The target is large ribosomal subunit protein uL23, from Boreoeutheria: MAPKAKKEAPAPPKAEAKAKALKAKKAVLKGVHSHKKKEDPRNKLDHYAIIKFPLTTESAVKKIEDNNTLVFIVDVKASKHQIKQAVKKLYDIDVAKVNTLIRPDREKKACVRLAPDYNALDVANKTGII

The starting binder is a nanobody, numbered sequentially along its chain: EVQLVESGGGLVRAGGSLRLSCAASLRSSDLRINSWGWFRQDPGKEREFVAAIFVSDGSTSYPDSVKGRFTISKDNARNAVYLQMNNLKPEDTAVYYCAVLVLNTRLHRPNVYWGQGTQVTVSS

Computed backbone of the complex, before any changes:
């Protein structure tokens, strides 16, 4: 199943719901999860549906300045891969890493660290985030 | 370009209610509103997220501090967003800003536009 690459496989994994499984248990189990449990209905056309709103709280601004990181409120069902792809497409940038914070019954936040050749503060200024 | 007009702030006693409104004027047919947000900030304090609503499916997000008391809603025909604030407390006192995330459908560039803010004061 693979994955190769970026474009041909929208993730395989689709990556979707397994994100939930990963979060729930934290991989002592490695590897090969049994795979596809359910199909996430989201796809590439949903990129604009994943990002709810960028955050500009003081802690978010600090991450922009100190960690080259943008912070977004995102769809609760969105996987890290979907968030990465949505941010890359929306902001025309490369993303090094996505971390998510979820609380049951609350909004999902994504901290999106940009690749080193992109500057999060610059992006934030150009796009009105700050 | 986008212009925002906010209204609805004021002084209210604890336990009272206020409804904030914000309307957007979009200057180009290539612009589309993706989502709305409300934020608040008092002088000397951190800016705080209050509510967001996604235009296409109406889904909302709130922090615990306001969940159950505040409701964000939208009116797509008027390009407007509202914040109904019930059971207000003194700690809700702040300048409230509406914000809108706008996409340019030709350029795929998101931009956030901010209102000038409206003061809400909740007295004991």
């Amino acid at each position: 199943m693979a994955p190769k690459a970026k474009k041909e496989a929208p993730a395989p994994p689709k990556a979707e719901a397994k994100a939930k499984a990963l979060k729930a248990k934290k991989a002592v189990l490695k590897g090969v999860h049994s795979h596809k449990k359910k199909e996430d209905p989201r796809n590439k056309l949903d990129h604009y549906a994943i990002i709810k709103f960028p955050l500009t709280t003081e802690s978010a601004v600090k991450k922009i300045e100190d960690n080259n990181t943008l912070v977004f409120i995102v769809d609760v069902k969105a996987s890290k891969h979907q968030i990465k792809q949505a941010v890359k497409k929306l902001y025309d940038i490369d993303v090094a890493k996505v971390n998510t914070l979820i609380r049951p019954d609350r909004e999902k936040k994504a901290c999106v660290r940009l690749a080193p050749d992109y500057n999060a503060l610059d992006v934030a200024n150009k796009t009105g985030i700050i | 370009e986008v212009q925002l007009v906010e209204s609805g702030g004021g002084l209210v006693r604890a336990g009272g209610s206020l409804r904030l409104s914000c309307a957007a004027s979009l200057r180009s047919s290539d612009l589309r509103i993706n989502s709305w947000g409300w934020f608040r900030q008092d002088p000397g304090k951190e800016r705080e997220f209050v509510a967001a609503i996604f235009v296409s499916d109406g889904s909302t997000s709130y922090p615990d501090s306001v969940k159950g008391r505040f409701t964000i809603s939208k009116d797509n025909a008027r390009n407007a967003v509202y914040l109904q604030m019930n059971n207000l407390k003194p700690e809700d006192t702040a300048v409230y800003y509406c914000a809108v995330l706008v996409l340019n459908t030709r350029l795929h560039r998101p931009n956030v536009y901010w209102g000038q803010g409206t003061q809400v004061t909740v007295s004991s």

All structures and binding effects here come from computation, not from measurement.

The first step pairs two CDR3 edits, L101Y and P110L. The binder's L101 rests on target F53, and its P110 on target L90 and Y91. The pair is predicted to be deleterious, so the starting design remains the template. Y101 reaches target I51 through P54 and hydrogen-bonds to Y91, while L110 trades target Y91 for Y48. The binder's R47 loses its hydrogen bond to target T56, so the larger side chains may shift the fit.

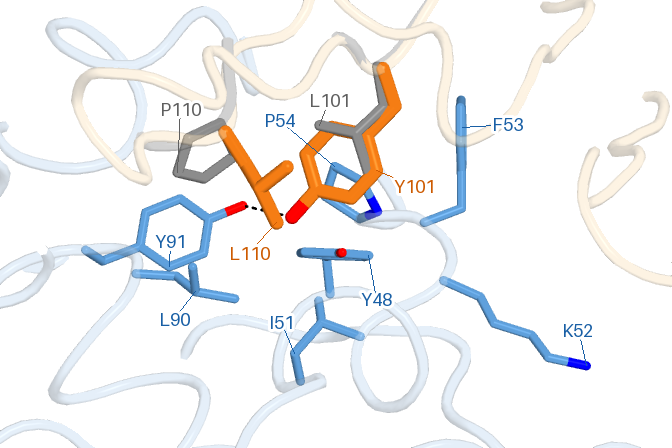
L101Y and P110L near target Y48, F53, L90 and Y91, with the old binder overlaid on the new pose: old side chains gray, new ones orange, target residues blue. Each close-up shows one of several predicted models, with close polar atoms joined by dashes; some don't hold up in repeat predictions, and the text doesn't count them.

Next come N111A and V112E in CDR3. The binder's N111 touches target T127, while V112 lies against target F53, P54 and G128 and shares a backbone hydrogen bond with T127. Together they are predicted to be severely damaging. No reliable pose emerges. Placing a charge on a nonpolar patch is a plausible cause, though the alanine may contribute.

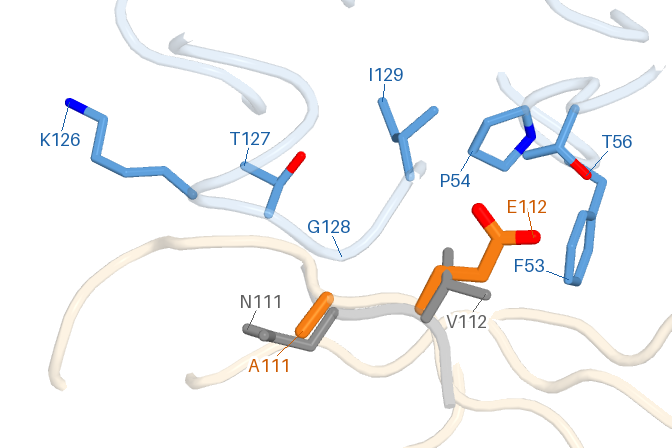
V112E and N111A beside target F53, P54, T127 and G128.

V112N alone replaces that same valine with a polar residue of similar size. The prediction is deleterious. N112 keeps the backbone bond and gains target I129 but loses F53, suggesting that the aromatic ring needs a hydrophobic partner.

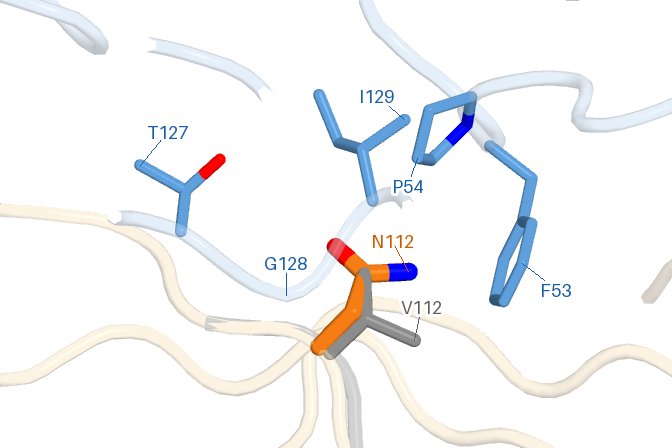
V112N with target F53, P54, T127 and I129, the old binder overlaid on the new pose.

S61E changes a CDR2 serine that hydrogen-bonds to target K52. This edit is predicted to be damaging, although E61 forms a salt bridge with the lysine. The cost of desolvating a longer, charged side chain near target E107 may outweigh that attraction.

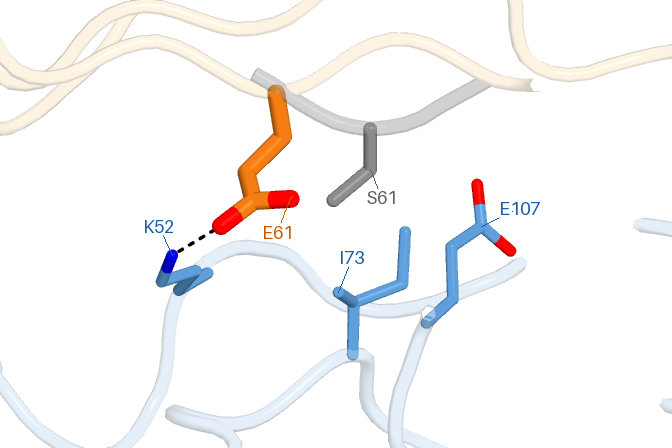
S61E among target K52, I73 and E107.

G37P in CDR1 comes with R109K in CDR3. The old residues only graze target F53 and L90, respectively. A deleterious effect is predicted. K109 remains peripheral, while P37 presses on F53 and the binder's framework F39 loses that ring. Proline may disturb the packing there, but the edits are not tested separately.

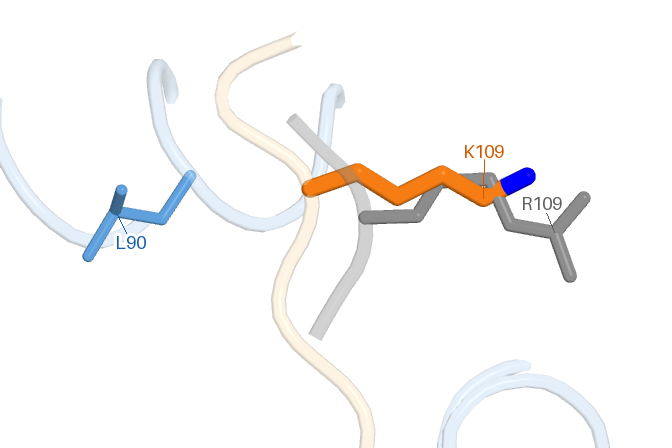
R109K beside target L90.

S35D and S61R replace two binder serines that hydrogen-bond to target K52, S35 from CDR1 to its backbone and S61 from CDR2. The combination is predicted to be highly damaging, leaving no dependable pose. Aspartate cannot ordinarily donate a hydrogen bond as serine does, and arginine would bring positive charge beside the lysine. Either could be responsible.

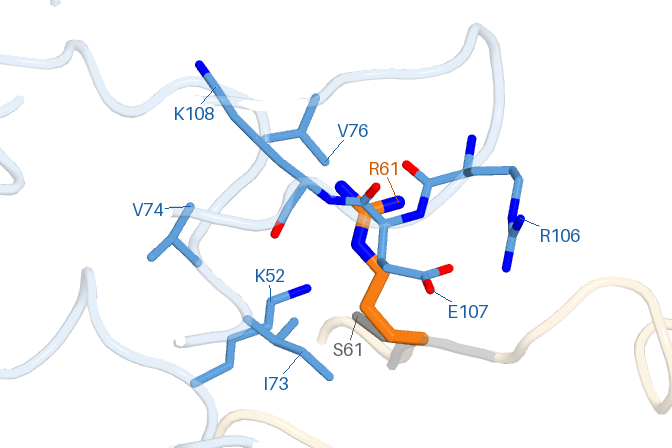
S61R near target K52, I73, R106 and E107, the variant overlaid on the earlier pose.

The next step combines G37F, at the glycine skimming target F53, with L103M, at a CDR3 leucine resting on target Y48. It is predicted to be strongly deleterious. The model finds no convincing placement, perhaps because a phenyl ring cannot fit where glycine sits, although methionine's share is unknown.

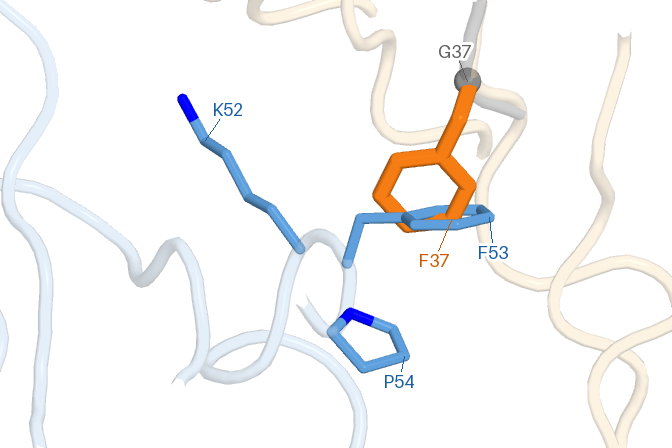
G37F near target K52, F53 and P54, the variant overlaid on the earlier pose.

T60P alters a CDR2 threonine that makes only glancing contact with target K52. It is predicted to be beneficial, and this variant becomes the template. Proline itself hardly touches the target, but the binder's S59 gains two hydrogen bonds to K52, one involving backbone, and its F54 reaches target I50. By restricting the backbone, proline probably holds its neighbor in a useful position.

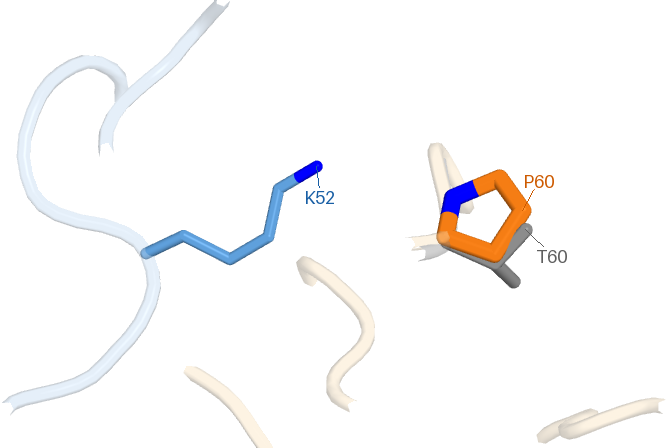
T60P beside target K52.

G37F now appears with I53W in CDR2. The binder's G37 and I53 lie just within reach of target F53 and K52, respectively. The predicted effect is severely damaging, with no trustworthy pose. Both variants containing F37 behave this way, which points to crowding there, but neither isolates it, and tryptophan adds bulk of its own.

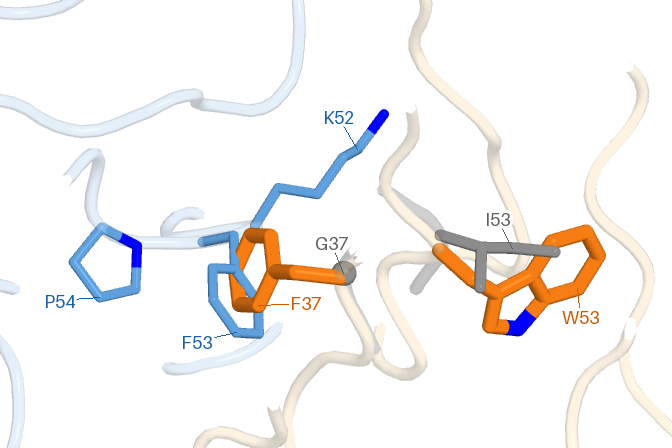
G37F and I53W near target K52, F53 and P54, the variant overlaid on the earlier pose.

V112N is tried on the P60 template, where the valine still contacts target F53, P54, T127 and G128. It is again predicted to be deleterious. Asparagine once more exchanges target F53 for I129, and the binder's F54 loses target I50. The repetition supports a need for nonpolar contact with F53.

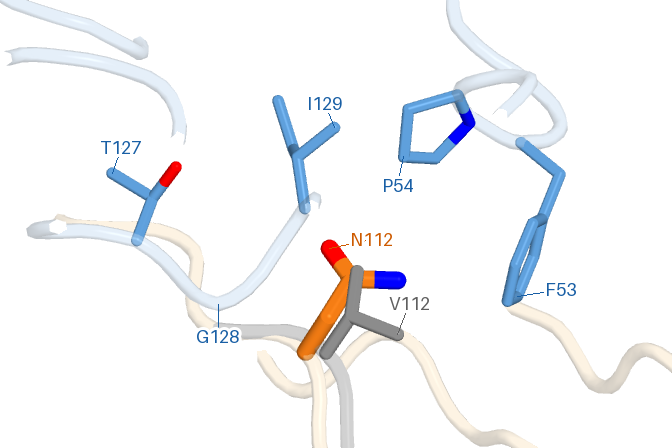
V112N with target F53, P54, T127 and I129.

I53Q and P110M follow, changing the CDR2 isoleucine that brushes target K52 and the CDR3 proline that sits on target L90 and Y91. This pair is predicted to be highly advantageous, and both edits join P60 in the template. Q53 makes no lasting target contact. M110 keeps both of proline's partners and adds a backbone hydrogen bond to L90, which proline, lacking an amide hydrogen, could not donate. The binder's H108 also gains a hydrogen bond to target Y48, and its S35 and L101 settle against target F53 and P54, respectively. Methionine offers the more visible explanation, but glutamine could help by reshaping CDR2.

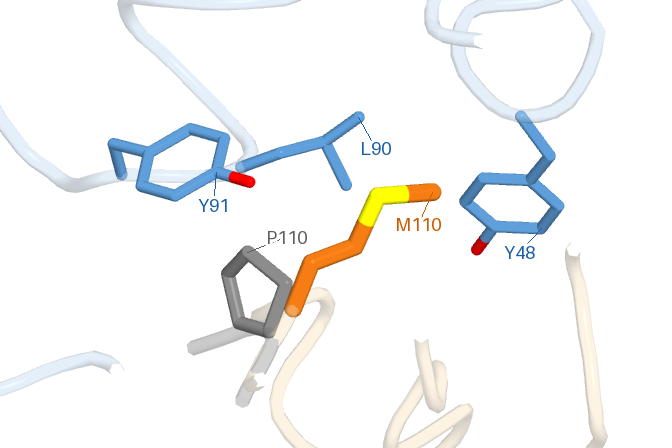
P110M with target Y48, L90 and Y91.

F54N and L101V shrink two hydrophobic binder residues. In this template, CDR2's F54 covers target A49, I51, K52 and D75, and CDR3's L101 covers target F53 and P54. The step is predicted to be strongly damaging. N54 offers only a hydrogen bond to the backbone of target Y48, V101 no longer reaches P54, and the binder's S59 and H108 each lose a hydrogen bond. One new polar contact apparently cannot repay the lost packing.

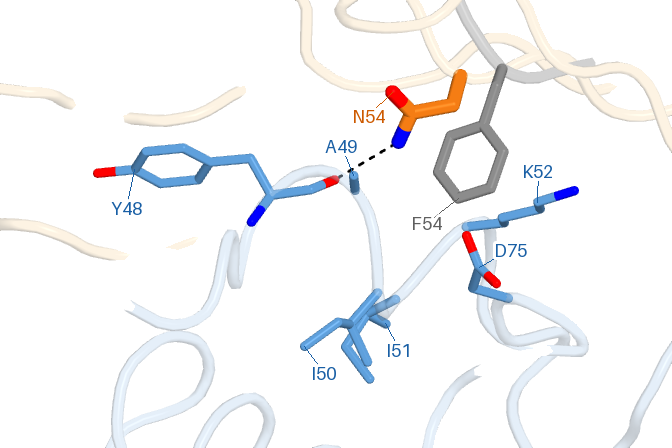
F54N beside target Y48, A49, I51, K52 and D75.

S35P is paired with N111Y. The binder's S35 bonds to the backbone of target K52 and touches F53, while its N111 meets target T127. A strongly deleterious effect is predicted, and no credible pose is found. Proline would remove a hydrogen-bond donor and tyrosine might crowd T127, but their effects cannot be separated.

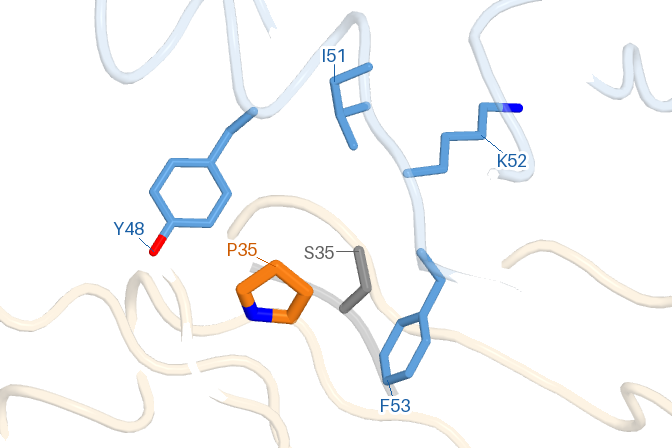
S35P near target Y48, I51, K52 and F53.

P60T restores threonine at the CDR2 position where proline grazes target K52. The reversal is predicted to be damaging. T60 has no stable target contact, and the binder's S59 loses its backbone hydrogen bond to K52. This mirrors T60P and strengthens the inference that proline acts through backbone shape.

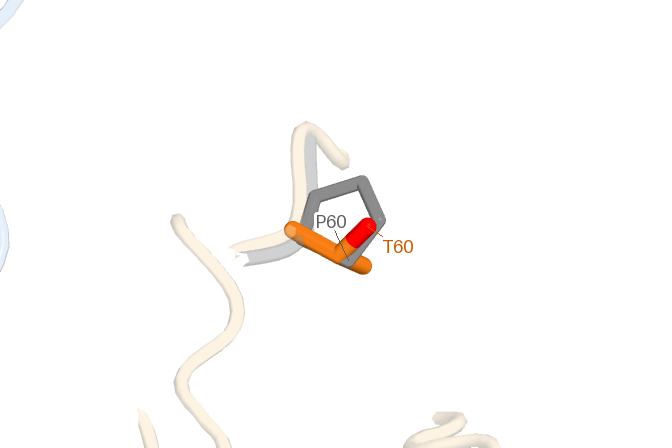
P60T, with the old binder overlaid on the new pose and no target residue close enough to draw.

S61N comes with V112P. The binder's S61 bonds to target K52 and touches E107, while V112 contacts target F53, P54, G128 and I129 and bonds to T127 through the backbone. Prediction marks the pair as highly deleterious. N61 retains the K52 bond and P112 retains the packing, but the backbone bond to T127 disappears. That loss is a likely cause, despite new hydrogen bonds from binder residues 110 and 111, though N61 may share the blame.

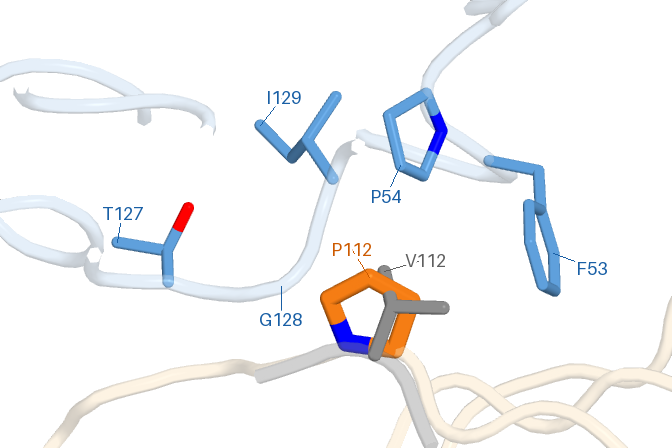
V112P with target F53, P54, T127, G128 and I129.

The best design carries I53Q, T60P and P110M, and is predicted to bind far better than the start: EVQLVESGGGLVRAGGSLRLSCAASLRSSDLRINSWGWFRQDPGKEREFVAAQFVSDGSPSYPDSVKGRFTISKDNARNAVYLQMNNLKPEDTAVYYCAVLVLNTRLHRMNVYWGQGTQVTVSS

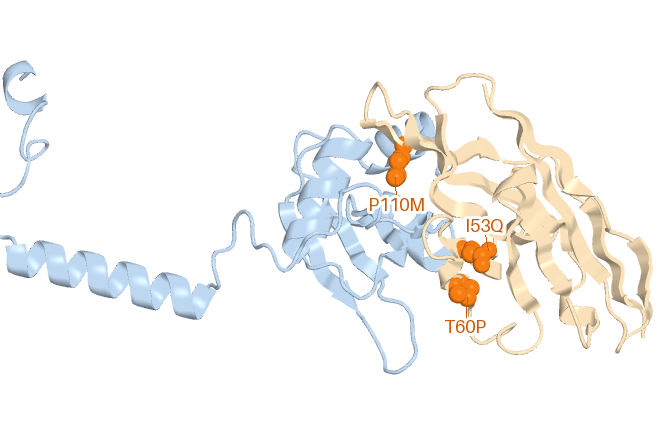
The final complex, target pale blue and binder pale orange, with side chains that differ from the start as orange spheres.

The predictions favor a binder that surrounds target F53 with hydrophobic side chains, here F39, A99, L101 and V112, and covers the surface around target A49 and I51 with an aromatic residue at binder position 54. Around target K52, they favor small hydrogen-bonding serines at binder positions 35, 59 and 61, supported by proline at 60. In CDR3 they favor nonpolar residues that can also make backbone hydrogen bonds: methionine at 110, introduced together with glutamine at 53, against target L90 and Y91, and valine at 112 beside target T127.

The predictions disfavor asparagine at binder position 112 and glutamate at 61, even with its salt bridge. On the weaker evidence of paired edits, they also argue against replacing G37, shrinking F54 and L101, or putting proline or an acidic residue at binder position 35 or 112.